Client: One glutamine stands out in this site, approached by side chains and backbone from the starting binder. The target is a tail assembly chaperone, and the binder is a 66-residue minibinder.

Target sequence: MLSSETNTLAEALDSLDAQIESLEELLVEYDDDTEEAQAVRDQQNRLEYLKRGVEWQADEWGGEAAVEVGALTAGEEAMMHREIPDDAGQKERRLWYVAAATEAAPYVADGLSETFANVADLHPAFVEWVEARSNALGVAGNRSSTSSTVSEPSETSTPTPDSTT

Starting binder: NDYYDDYEEELEEALQQVQNLLDSENPDLDDVEAAIEDVEERFEGFAADDPDYKNMKPFIRAIRKR

This is the structural model for those sequences.
Amino acid sequence: MLSSETNTLAEALDSLDAQIESLEELLVEYDDDTEEAQAVRDQQNRLEYLKRGVEWQADEWGGEAAVEVGALTAGEEAMMHREIPDDAGQKERRLWYVAAATEAAPYVADGLSETFANVADLHPAFVEWVEARSNALGVAGNRSSTSSTVSEPSETSTPTPDSTT
Amino acid sequence: NDYYDDYEEELEEALQQVQNLLDSENPDLDDVEAAIEDVEERFEGFAADDPDYKNMKPFIRAIRKR
């Protein structure tokens, strides 16, 4: 099921810039007073907010710093939910989610609670950027085939279980 | 009352799912539409007036037209 992606902060900024530019090109096609133009501008503003968060952390860690995120497994999700206080709001749950979903980054520590404490000190827009990347991986079905140990005569499913190497 | 509190929290989570997909680098429009349909099926009436929901449909129309 699971895949991960790794981006340097410089790569993330380039990607965000490309997304914003793509939306600027789209705006040319709409009058300013249309619902579509307003929605496109709102998404551009959202992406600029995420960009400021990534810039902030790049100033702290350098553009070569990397963040590896993955979609949560069922076990990771269950372990995360054990740690989240019952009265936690959406913003706190986001911090726990990001802590659980990050495989490698400057803020990753030896345990979930320690990583959560580090995430809580980060720029909020950067945290939202990480959340979006991890969540999209889970929804997109970014899984590789893992049926490589089939001994049944009626099925030929021996694909490479990991295509990233 | 408790029923309505849970409903609002679930709506917020479902809309956040759509927003996360829209924030991703190359959103798969089929996934985005499926997530929106889930909001519409589960939260009919409440979602229609939500400002975040109201922006999502015109945005998707715009990027599909490209």

Consultant: That is the target's Q43, which meets the binder's first and third helices. Every structure and outcome we discuss is computed, with no affinity measured. Each round compares one substitution with the baseline, the best design so far.

Client: The binder's terminal R66 hydrogen-bonds to target S22 and rests against L26. Does R66Q leave predicted binding unchanged?

Consultant: Yes, essentially, so the baseline stays. Glutamine keeps the L26 contact but loses the bonds to S22, suggesting that neither those bonds nor the charge is essential.

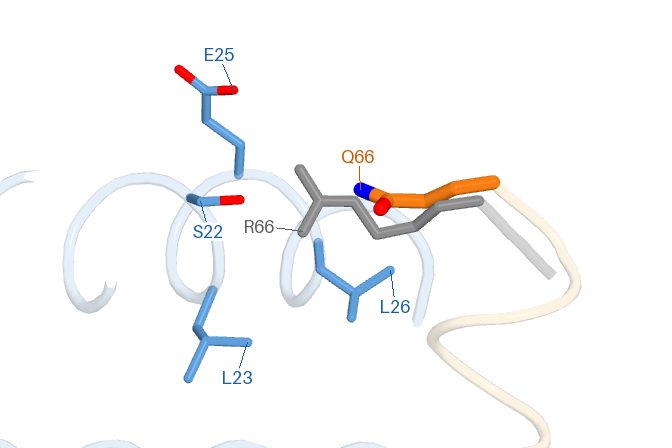
R66Q near target S22 and L26, with the old side chain gray, the new one orange and target residues blue. The close-ups each come from a single predicted structure, whose polar contacts are dashed; the text goes by what most predictions agree on, which may be fewer bonds.

Client: Binder N20, in the first helix, lies against target E131, A132 and N135. Your verdict on N20S: tighter, looser or the same?

Consultant: Tighter, by prediction, and it becomes the baseline. The pose shifts, and serine sits against target N135 and A136. Binder Q16 gains a hydrogen bond to E131, though several polar contacts elsewhere disappear. A smaller side chain may let the helices settle together better.

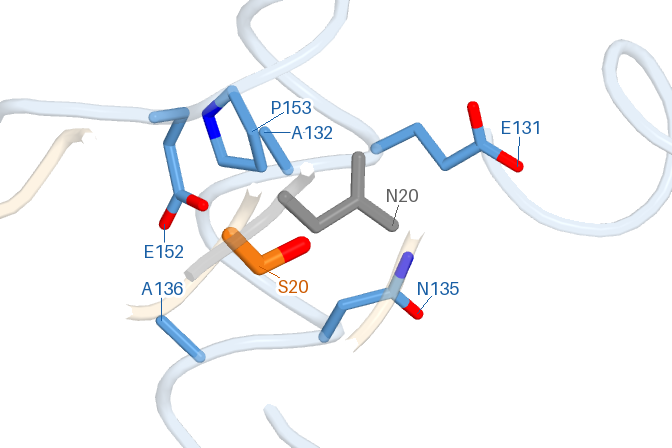
N20S beside target E131, A132, N135 and A136.

Client: Binder E12, in the same helix, only grazes target Q90. What's the binding verdict on E12I?

Consultant: Indifferent: no real predicted change, and we keep E12. Isoleucine also just brushes Q90, and binder Q16 loses its bond to E131. This position seems too peripheral to matter much.

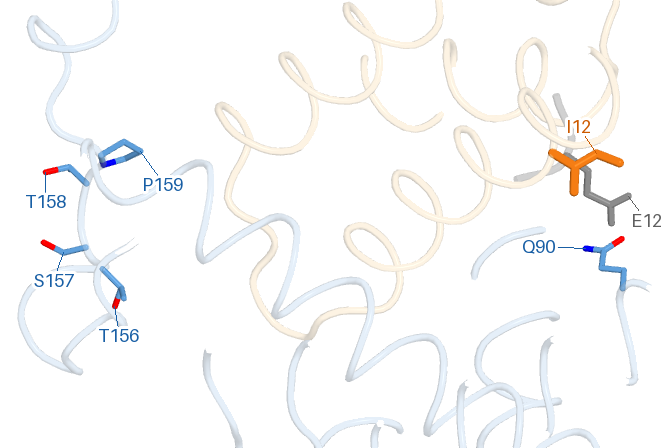
E12I near target Q90.

Client: Binder L22, late in that helix, makes faint contact with target Q43. Is L22D harmful or helpful to the complex?

Consultant: Very harmful in the prediction, which gives no reliable placement for the binder. We keep leucine. Its slight contact doesn't explain this, but aspartate favors helices poorly and may disturb the binder's own packing.

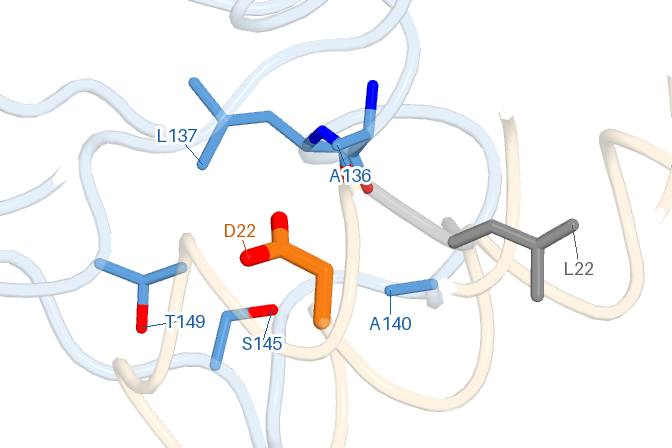
L22D laid onto the earlier pose, with target A136, L137 and A140.

Client: Binder R66 still bonds to target S22 and touches L26. Up, down or flat: binding after R66I?

Consultant: Predicted to go far down, with no dependable pose, so arginine stays. Glutamine was tolerated without the S22 bond, so this end may need a flexible, polar side chain rather than a branched, greasy one.

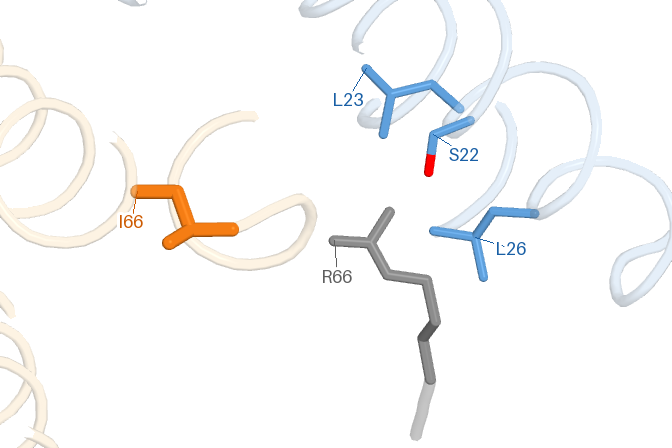
R66I laid onto the earlier pose, near target S22, L23 and L26.

Client: Binder S24, in the loop after the first helix, skims target Q19 and A136. Is S24Q better, worse or the same as the baseline?

Consultant: Better, as modelled, and it joins N20S in the baseline. The pose shifts, and glutamine hydrogen-bonds to target R133 and the backbone of A132 while leaning on A136. Its length probably reaches partners that serine cannot.

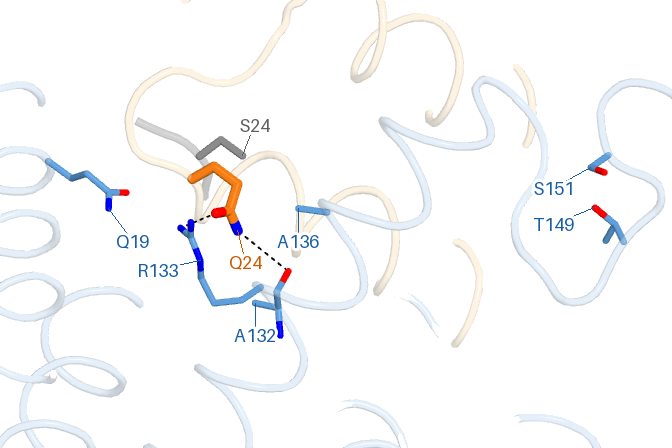
S24Q with target Q19, A132, R133 and A136.

Client: Binder A62, in the third helix, nestles against target Y30 and E36. Does A62V leave binding unchanged?

Consultant: No, predicted binding falls sharply, and alanine stays. The binder adopts a different pose in which valine has no consistent target contact. The original spot probably lacks room for a branched side chain.

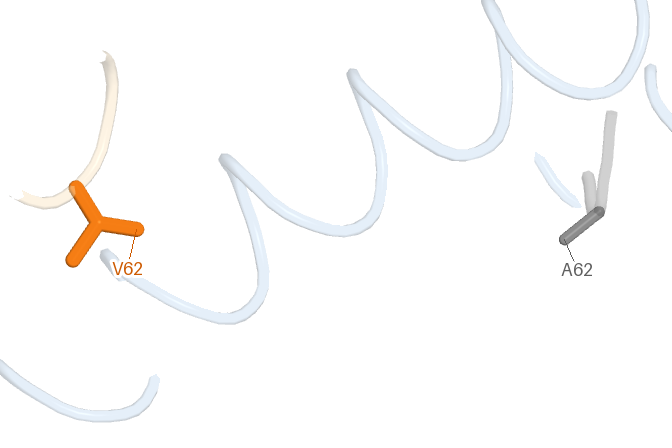
A62V with the old binder laid onto the new pose and no target residue close enough to draw.

Client: Next door, binder R61 forms salt bridges with target E35 and E36. Tighter, looser or the same with R61K?

Consultant: About the same in the model, so we keep arginine. Lysine bridges only to E36, while binder E9 gains a salt bridge to target R93 and binder Q17 touches N135. Either positive side chain seems to suit this acidic patch.

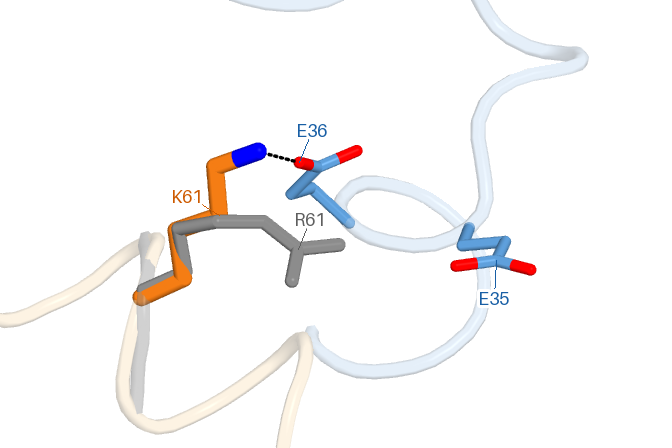
R61K facing target E35 and E36.

Client: Back to binder A62, against target Y30 and E36. What's the verdict on A62L?

Consultant: Unfavorable: much weaker predicted binding and no trustworthy pose. Alanine stays. Leucine suits helices well, so its sharing valine's fate points to bulk as the likely problem.

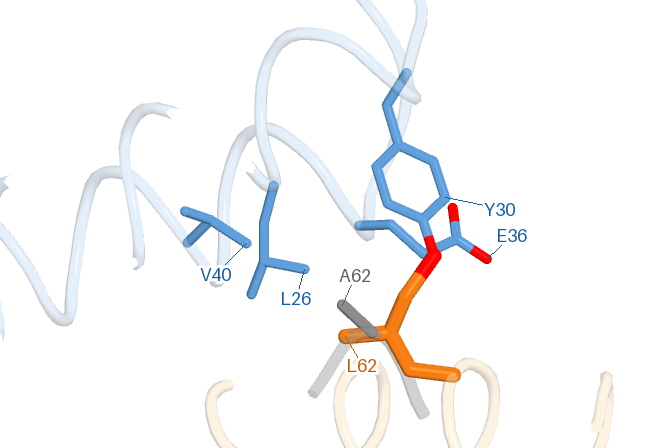
A62L with target L26, Y30, E36 and V40.

Client: The binder's Q19, in the first helix, hydrogen-bonds to target Q43 and lies along R46. Is Q19L harmful or helpful?

Consultant: Severely harmful by prediction, leaving the binder without a convincing placement. We keep glutamine. Leucine is similar in size but has no amide, so the bond to Q43 is probably important.

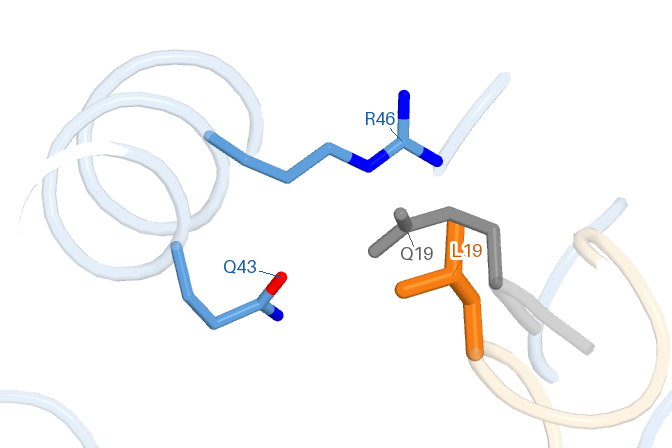
Q19L laid onto the earlier pose, beside target Q43 and R46.

Client: Binder S20 now touches target A132 and hydrogen-bonds to N135. Up, down or flat after S20H?

Consultant: Down, the model says, so serine stays. Histidine keeps those contacts, including the bond, and adds E131. The contacts alone don't explain the decline, but the ring may crowd the helices.

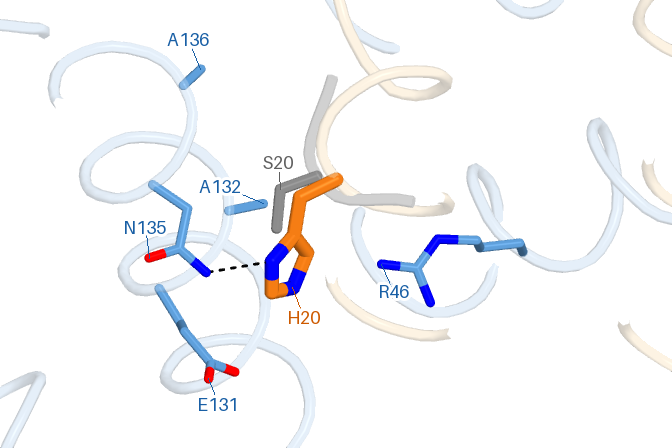
S20H among target R46, E131, A132, N135 and A136.

Client: Binder D31, in the second helix, makes a salt bridge with target R143. Is D31H better, worse or the same?

Consultant: Predicted to be about the same, and the baseline holds. Histidine trades R143 for contact with target V139 and A140. Either the new packing compensates or the bridge contributes little.

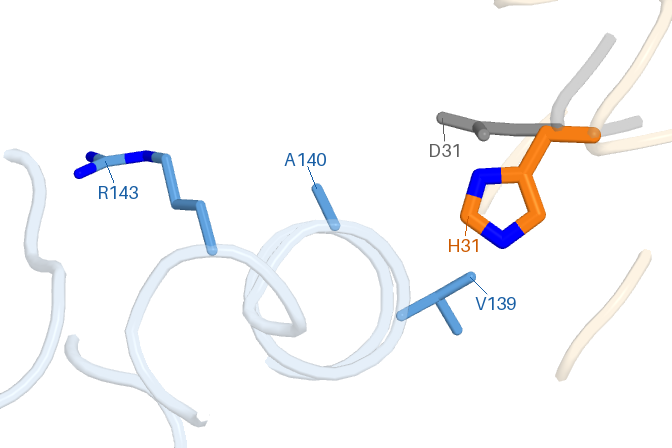
D31H near target V139, A140 and R143.

Client: S20N restores the starting residue where serine meets target A132 and bonds to N135. Does that leave binding unchanged?

Consultant: No, computed binding drops steeply, and we keep serine. Asparagine touches both residues but makes no hydrogen bond to N135. Since histidine keeps that bond and still loses ground, small size probably matters, with the bond perhaps helping too.

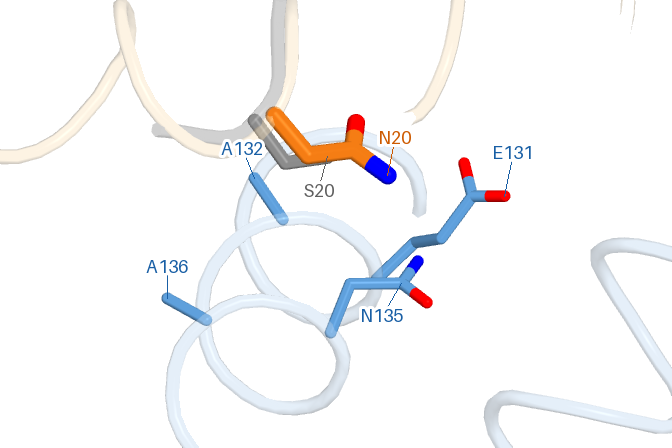
S20N beside target E131, A132, N135 and A136.

Client: Binder D23 ends the first helix, hydrogen-bonding to target Q43, forming a salt bridge with R46 and touching L50 and A132. Tighter, looser or the same with D23E?

Consultant: Looser in the prediction, so aspartate stays. The pose shifts. Glutamate keeps R46 and L50, reaches L47 and bonds through backbone to target Q19, but loses Q43. Binder Q19 also leaves R46, and binder Q24 loses its A132 bond. The extra length probably displaces this network.

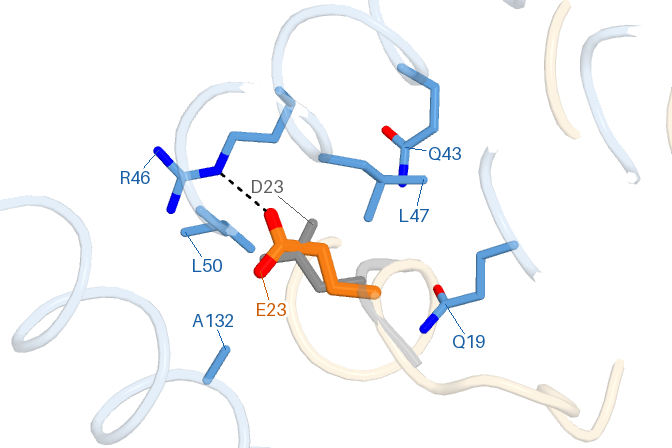
D23E among target Q19, Q43, R46, L47, L50 and A132.

Client: With that same aspartate holding target Q43 and R46, what's the verdict on D23S?

Consultant: Unfavorable: far weaker predicted binding, and D23 stays. The pose shifts, and serine merely brushes its neighbors. Binder Q24 loses its hydrogen bonds, and binder D31 its salt bridge. Taken with glutamate, this suggests that both negative charge and the right reach matter.

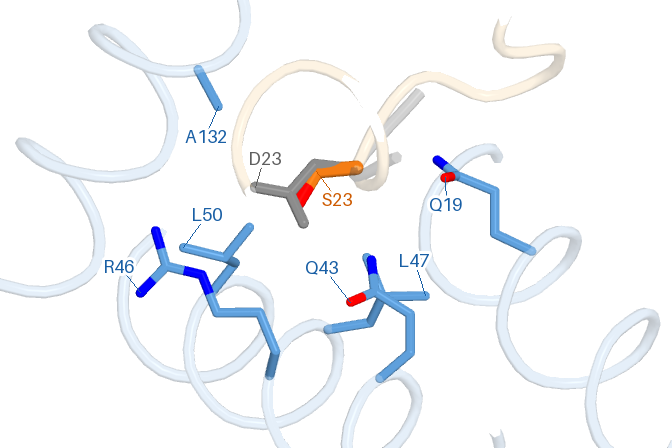
D23S with target Q19, Q43, R46, L47, L50 and A132.

Client: Binder L21, in the first helix, sits against target A136 and V139. Is L21F harmful or helpful?

Consultant: Neither; it is predicted to be roughly neutral, and leucine stays. Phenylalanine only grazes A136, while binder Q17 gains contact with N135. The ring seems tolerated without filling this patch any better.

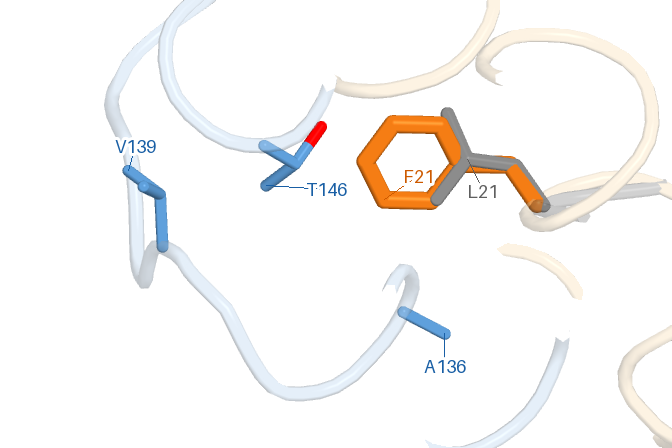
L21F near target A136 and V139.

Client: A helical turn earlier, binder Q17 hardly reaches target V139. Up, down or flat after Q17I?

Consultant: Up, by prediction, and it enters the baseline. Isoleucine rests against target N135, and binder D31 picks up V139, though binder D23 loses A132. A compact nonpolar side chain may cover this helix face better than a mobile glutamine.

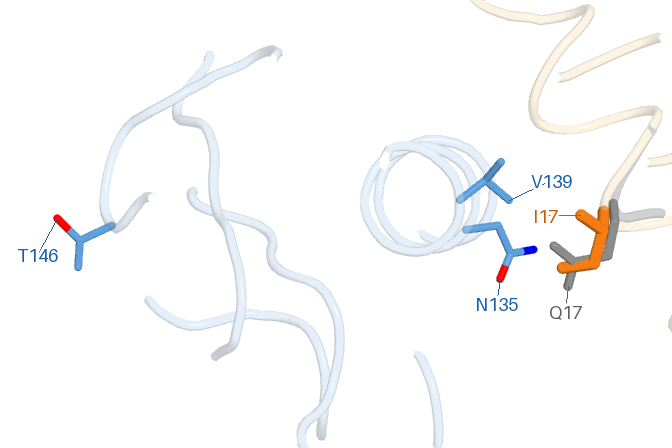
Q17I beside target N135 and V139.

Client: Binder D6, in the opening loop, has no lasting target contact. Is D6E better, worse or the same as the baseline?

Consultant: The same, as computed, so we keep D6. Glutamate finds no steady partner either, as expected for a conservative substitution away from the interface.

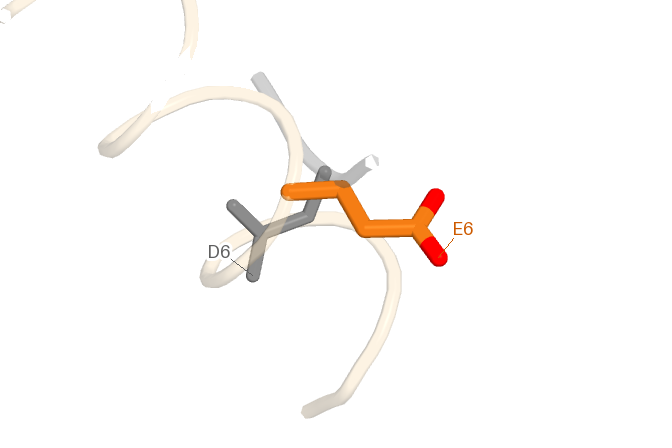
D6E, with no target residue close enough to draw.

Client: Binder L22 now hydrogen-bonds through its backbone to target Q43. Does L22F leave binding unchanged?

Consultant: Yes, predicted binding is about level, and leucine stays. The backbone bond survives, binder D23 regains A132, and binder P58 loses target A39. With phenylalanine tolerated and aspartate not, the position seems to favor a nonpolar side chain.

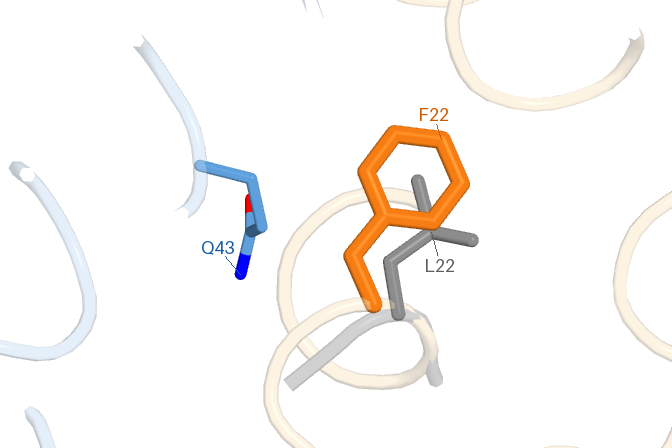
L22F next to target Q43.

Client: Which design comes out best overall?

Consultant: The one carrying Q17I, N20S and S24Q. It is predicted to bind far better than the start, with a confidently modelled interface.

Final binder: NDYYDDYEEELEEALQIVQSLLDQENPDLDDVEAAIEDVEERFEGFAADDPDYKNMKPFIRAIRKR

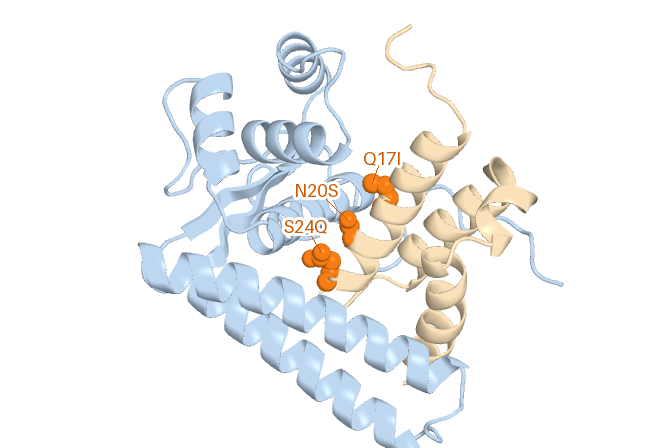
The whole final complex, with the target pale blue, the binder pale orange and side chains that differ from the start as orange spheres.

Client: So what does this target want from a binder?

Consultant: The predictions favor a precise polar fit around target Q43 and R46, supplied by glutamine at binder position 19 and aspartate at 23. Along the target helix from A132 to V139, they favor isoleucine at binder position 17, a small serine at 20, a nonpolar residue at 21 and a far-reaching glutamine at 24.

On the binder's third helix, they favor a positive charge at 61 facing target E35 and E36, and alanine at 62 against Y30. Binder N55, P58 and F59 also line the interface, with F59 on target L23, A39, V40 and Q43, but no round tests them. Binder positions 6, 12 and 31 tolerate the substitutions tried.

The predictions argue against extra bulk at binder positions 20 and 62, leucine at 19, aspartate at 22, a longer or uncharged residue at 23, and isoleucine in place of a flexible polar residue at 66.